Client: The target is a TFIIB-type domain-containing protein from Actinoplanes, with this sequence: MENATRFTDPGYGLWPFTAEILVRCPACEGLATVTKAPDSENGRTRRLTCTGCGHNTSWTAPTLPGGNSWSIPGARGPYDPYFHRPVWLRAGCCGGHSLWAYNVAHLDLLDRFIGAELRERGQWASCGEWTLIEALPLWMKAAKNRDELVRTIRRLRATLPG

The starting minibinder has 89 residues: MSIFILKGVKIKSINIIRKKDFYIVEIYNEEGNPLIIFLKKQDDKIDSEFLMKVLIEEGASEEDAEEIVEFIVKELKKDDSESFTIKFN

Structure prediction before any mutation:
Amino acid sequence: MENATRFTDPGYGLWPFTAEILVRCPACEGLATVTKAPDSENGRTRRLTCTGCGHNTSWTAPTLPGGNSWSIPGARGPYDPYFHRPVWLRAGCCGGHSLWAYNVAHLDLLDRFIGAELRERGQWASCGEWTLIEALPLWMKAAKNRDELVRTIRRLRATLPG
Amino acid sequence: MSIFILKGVKIKSINIIRKKDFYIVEIYNEEGNPLIIFLKKQDDKIDSEFLMKVLIEEGASEEDAEEIVEFIVKELKKDDSESFTIKFN
């Protein structure tokens, strides 16, 4: 059991990108944001807020009695892990796949990796950490999909205000 | 090398991220968002009971869940290294 590597980009796993997730509002389908609730222990409670229609709701990850551990179950497709709403930054791509990102920073990381004409491995720390880039599906890494992916990323970025 | 299955989908890799007061276990599969498990540290001990429970709830067999938990606990005790990754090819 080997192949532990670390990519020296700013990313660890996917966790840092969950601090802010852009989603479709369950009430109005407009742009809503999932963030950590104020004062929540280690981000265990999340809030979904939509400034367009005023929709507001929260979710708290359950624990075992007496314990302080919690989890976010995996979701299929491009959905936030807490309210299971479709992420805002999502689009069909590359023969039936779905390109998605939690937020602009996540999308920008994908843009830098996918947009590179020569994808060289950066220096890797040897501590065995698995990066978000290493976890990407093979279709996102295929050279044949690069141009469509780059165009799709650009289109998604244009959907955001400002 | 063992093949581990969650909800009928093979696990591609498991990241163990060591933080000051907790561990983050990220379980990546071939098709979806990772399962993210936030394990609070108590006296430098991992909350293995919670980890076991989550794995079973997400569809691992009891045998697979026990093997995964045992491996993670063993690796965390081995040399106090920072984070590590388990890859399944």

Where does it sit?

Consultant: Its third strand pairs with the target's loop around W70 and I72, while its sheet covers target L14, W15 and W130. All structures and binding effects here are computed estimates awaiting experimental confirmation. Each round mutates the parent sequence, meaning the best binder so far.

Client: Suppose someone swaps in F38I. Is that an upgrade for binding?

Consultant: Yes, a predicted upgrade, and it carries forward. This third-strand position lets go of target N42 but still touches W15 and W70, keeping its backbone bond to W70. Contacts appear elsewhere with target I72, D9 and T131, so the smaller hydrophobic side chain may let the binder settle better.

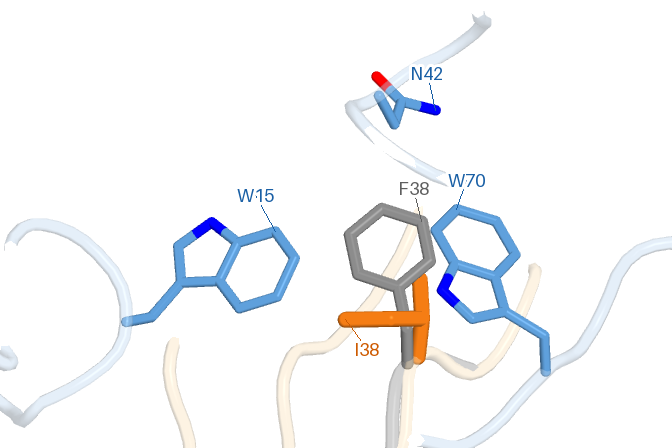
F38I beside target W15, N42 and W70, with the old side chain gray, the new orange and target residues blue. Throughout, dashed lines are the polar contacts of just the one model drawn; some don't hold up in repeat predictions, and the text doesn't count them.

Client: Does K87Q make it a weaker binder?

Consultant: No, predicted binding is about unchanged, so the parent sequence stays. On the fourth strand, glutamine loses lysine's salt bridge to target E134 and contact with F7. The surviving backbone bond to target T5 may matter more.

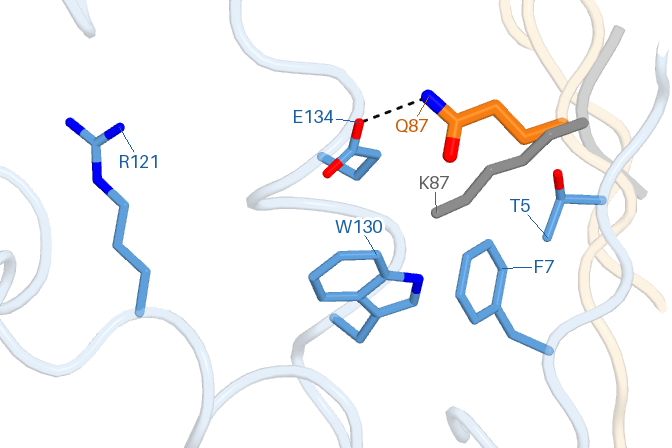
K87Q with target T5, F7 and E134.

Client: Is P34A harmful or helpful to the complex?

Consultant: Helpful, as modelled, and it is kept. Proline leans against target L14, whereas alanine forms a backbone hydrogen bond with target A75. Proline lacks an amide hydrogen, so replacing it plausibly extends the third strand's pairing.

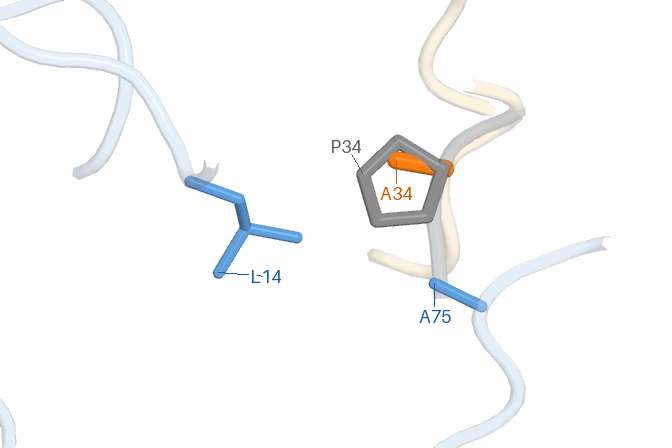
P34A with target L14 and A75.

Client: Do E26L, E31M and I38S hurt binding?

Consultant: Yes, they are predicted to hurt it badly, leaving no reliable pose. Leucine cannot reproduce E26's hydrogen bonds to the backbone of target L14 and W15, and serine offers less to target W15 and W70 than isoleucine. Either could matter, while E31 only grazes target P137.

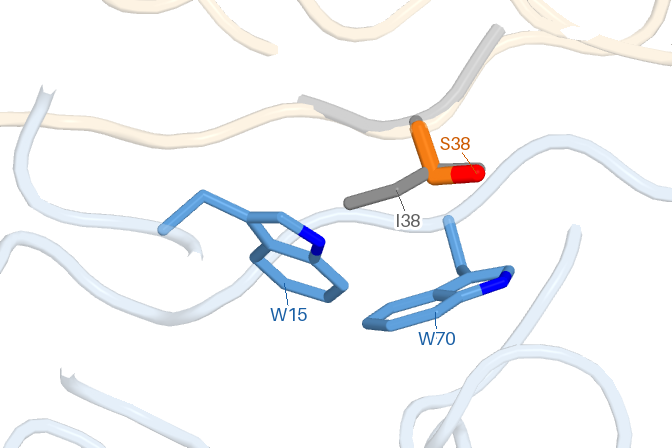
I38S laid onto the earlier pose, with target W15 and W70.

Client: Assume Y28R is introduced. Is binding predicted to drop?

Consultant: Yes, predicted to drop sharply, with no dependable placement. The second-strand tyrosine bonds to target L14's backbone and rests against L14 and A135. Flexible, charged arginine probably suits that nonpolar patch poorly.

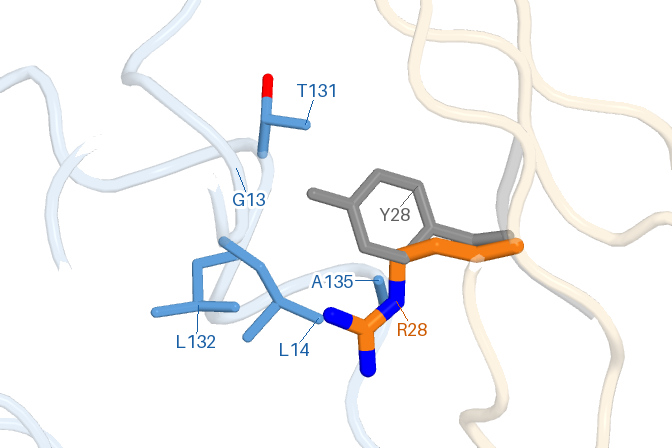
Y28R with target G13, L14 and A135.

Client: With N33S, A34G and E67Q, is binding tightened or loosened?

Consultant: Loosened, by the look of the prediction. Serine loses N33's bond to target G77 and contact with R76, and glutamine loses E67's bond to target M1. Glycine still pairs with target A75 but may make the strand floppier. The individual effects can't be separated.

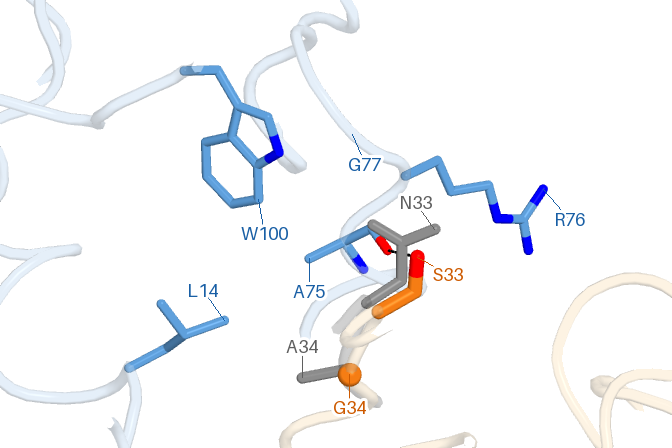
N33S and A34G with target A75, R76 and G77.

Client: Would swapping in K78Y be an upgrade?

Consultant: No, more of a wash in the prediction, so it isn't kept. It removes a positive charge on the second helix near target R6, which should ease repulsion, but tyrosine hardly reaches that arginine.

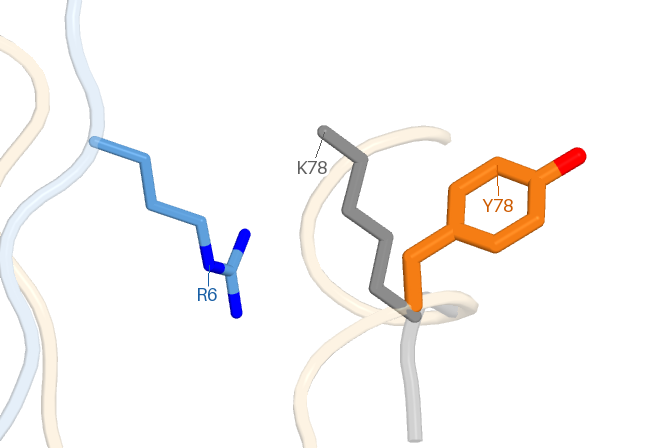
K78Y with target R6.

Client: Do E26R, A34N and K53E make it a weaker binder?

Consultant: Yes, far weaker by prediction, with no trustworthy pose. In the parent sequence, A34 pairs with target A75 and K53 touches target L64. E26 can accept hydrogen bonds from the target backbone, a job arginine's side chain cannot do, making that mutation one plausible culprit.

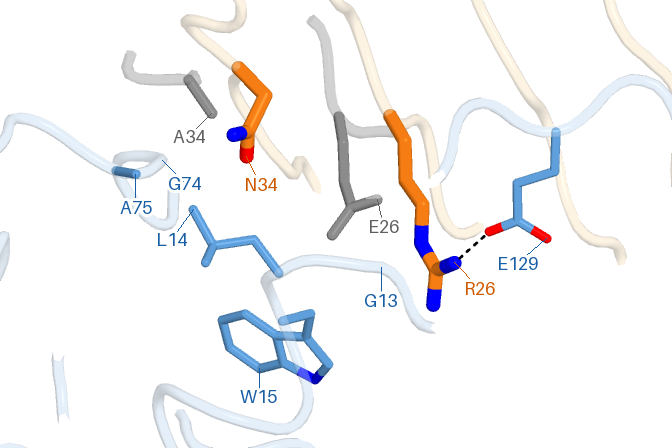
E26R and A34N with target L14, W15 and A75.

Client: Is E58D harmful or helpful?

Consultant: Neither; it is computed as roughly neutral and isn't adopted. The shorter acid on the first helix gives up the salt bridge to target R76, while binder K7 gains contact with that arginine. The bridge looks dispensable.

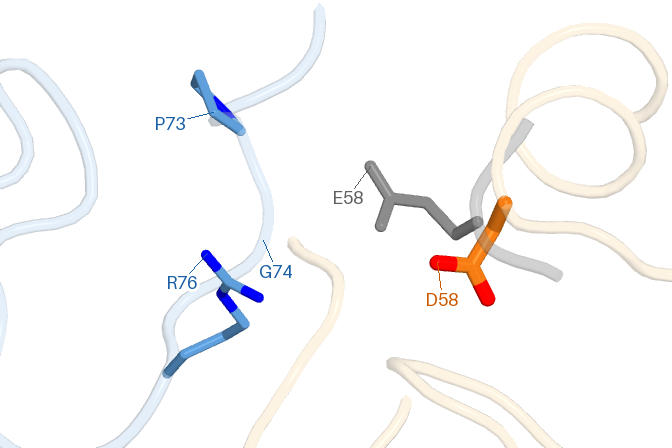
E58D with target P73, G74 and R76.

Client: Do E31R, N33V and E82D hurt binding?

Consultant: Yes, modelled binding suffers greatly, and no convincing pose emerges. Valine has no polar side chain to replace N33's bond with target G77, and E31R reverses a charge near target R76. Both are suspects, whereas E82 only brushes target D9.

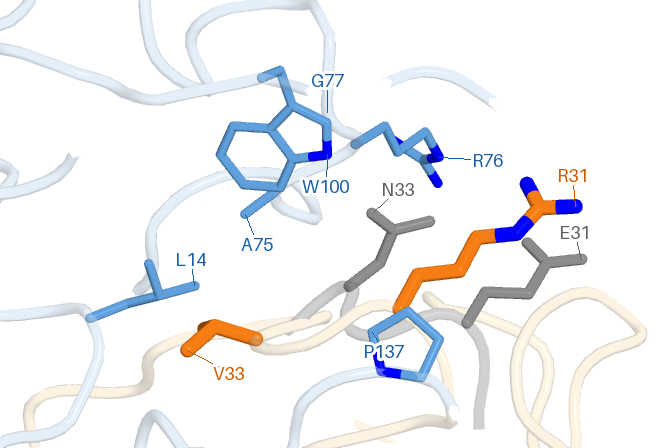
N33V and E31R laid onto the earlier pose, with target R76, G77 and P137.

Client: Assume I24L, A34I and E82K go in. Is binding predicted to drop?

Consultant: Yes, predicted to drop steeply. L24 still meets target W15, and K82 has no lasting partner. I34 pairs with target G74 instead of A75, the pose shifts, and binder K12 loses its hold on target E134 through L136. Bulk at binder position 34 may be responsible, though it isn't isolated.

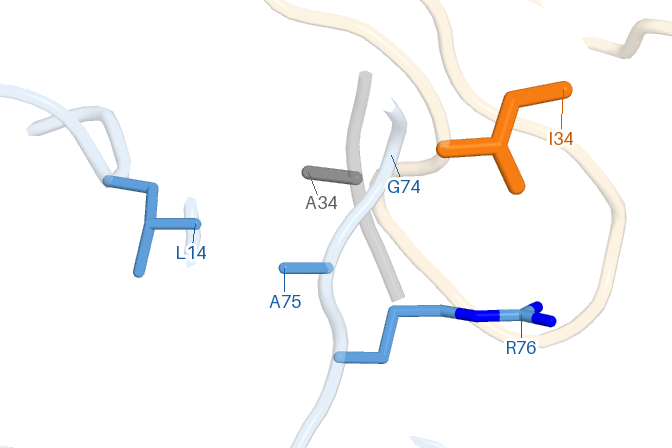
A34I with target G74, A75 and R76.

Client: With I38K, is binding tightened or loosened?

Consultant: Loosened, as modelled. The binder takes a different pose, with lysine forming a salt bridge to target E41 and pairing with N68. Isoleucine's place against target W15 and W70 probably disfavors a charge.

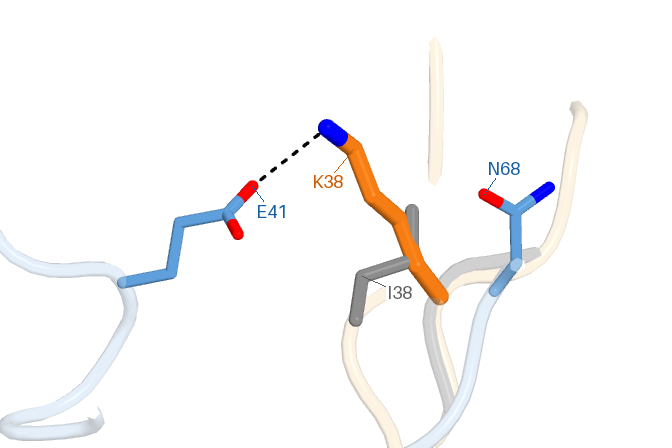
I38K with target E41 and N68, the old binder laid onto the new pose.

Client: Suppose someone swaps in L6K, I36M and D47Y. An upgrade?

Consultant: No, a predicted downgrade. Two binder loops lose contacts: L6 with target G74, and D47's hydrogen bond with target S69. Methionine keeps the strand pairing and target W15, but its side chain trades target I72 for T18. Any of these could contribute.

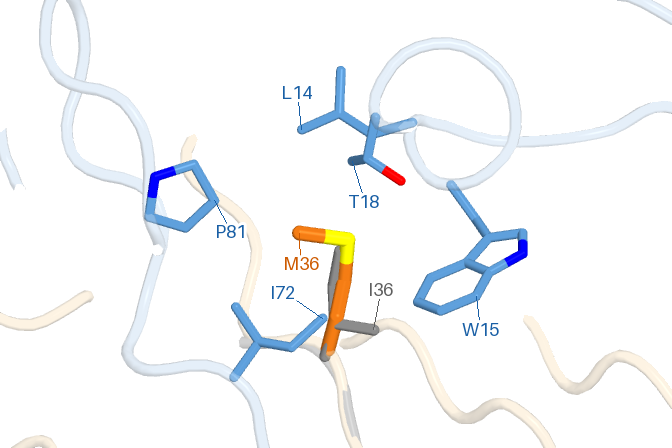
I36M with target W15, T18 and I72.

Client: Do K53E, F84R and K87F weaken the binder?

Consultant: No, expected binding is essentially unchanged, and the parent sequence stands. E53 still touches target L64, while R84 loses target R6. F87 gives up the salt bridge to target E134 but reaches W130 and keeps the T5 backbone bond. Gains and losses may cancel.

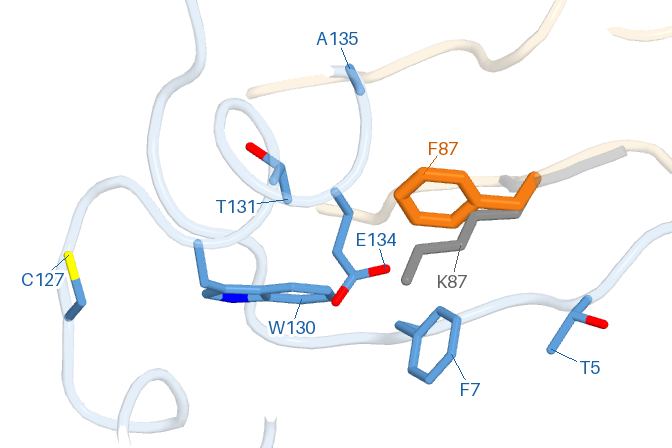
K87F with target T5, F7, W130 and E134.

Client: Is E58A harmful or helpful?

Consultant: Very harmful, the prediction says, with no credible pose. Losing the bridge to target R76 can't explain that alone, because aspartate loses it harmlessly. An acidic or polar group may matter here, but the contacts don't show why.

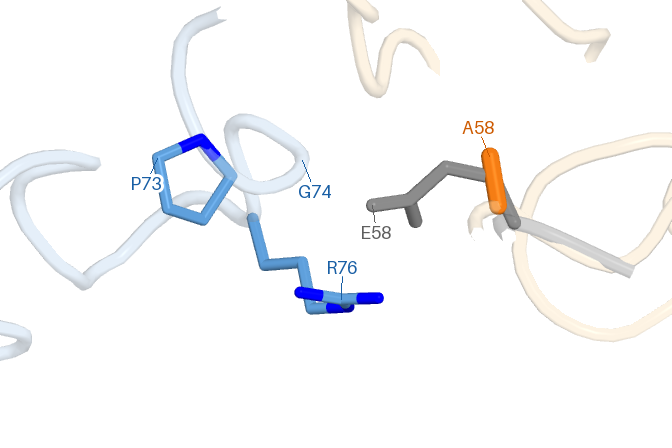
E58A laid onto the earlier pose, with target P73, G74 and R76.

Client: Do K7F, S13L and N33E hurt binding?

Consultant: No, they are predicted to help, and all carry forward. F7 replaces a positive charge near target R76 with a ring lying against G74 and R76. On the first strand, L13 reaches target E134 and A135, where serine makes scant contact. E33 loses the bond to target G77 but stays against R76. Better packing and charge matching are plausible, though no single mutation earns the credit.

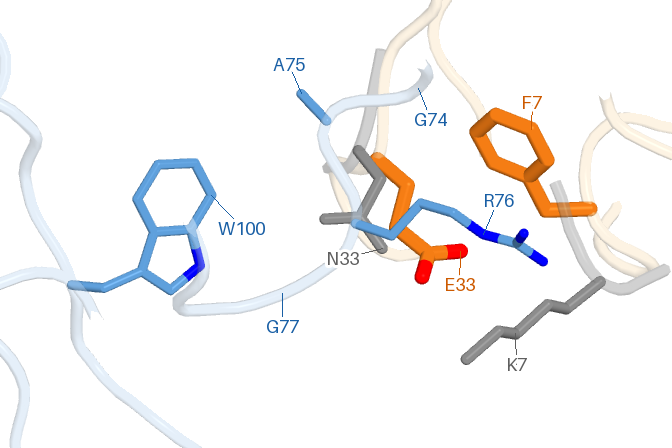
N33E and K7F with target G74, R76 and G77.

Client: Assume V9G, D21N and A60L are introduced. Is binding predicted to drop?

Consultant: No, predicted to stay level, so they aren't retained. None of these loop positions steadily touches the target before or after, which may explain it, although some contacts shuffle elsewhere.

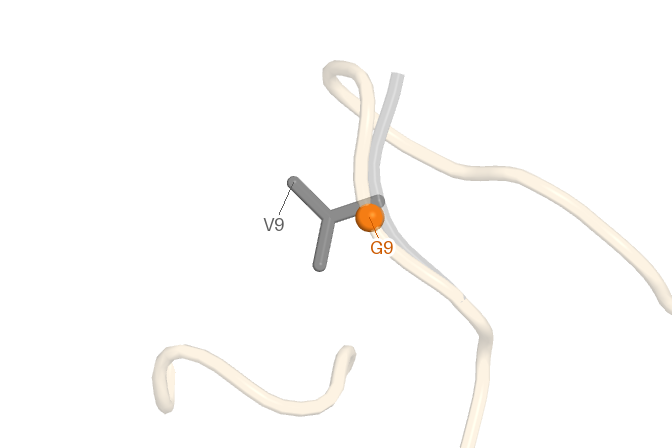
V9G, with no target residue close enough to draw.

Client: Which design comes out best overall?

Consultant: The one carrying F38I, P34A, K7F, S13L and N33E: MSIFILFGVKIKLINIIRKKDFYIVEIYNEEGEALIIILKKQDDKIDSEFLMKVLIEEGASEEDAEEIVEFIVKELKKDDSESFTIKFN

It is predicted to bind far better than the starting design, with a confidently modelled interface.

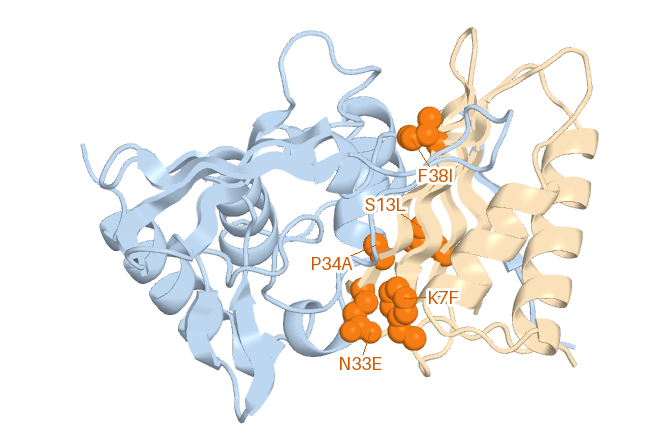
The final complex, target pale blue and binder pale orange, with side chains that differ from the start as orange spheres.

Client: What does this target want from a binder?

Consultant: The predictions favor backbone pairing along two binder strands: positions 34, 36 and 38 with target A75, I72 and W70, and positions 85 and 87 with target F7 and T5. Alanine suits 34, isoleucines at 36 and 38 cover target W15, and 87 tolerates different side chains.

They also favor keeping binder E26 and Y28 to hydrogen-bond with the backbone around target L14, and an acid at binder position 58. Hydrophobic residues at 7 and 13 with glutamate at 33 are favored as a set.

The clearest things to avoid in the binder are proline at 34, lysine or the bulkier phenylalanine at 38, arginine at 28 and alanine at 58. Replacing E26 or putting a large side chain at 34 also looks risky, though that evidence comes only from combined mutations.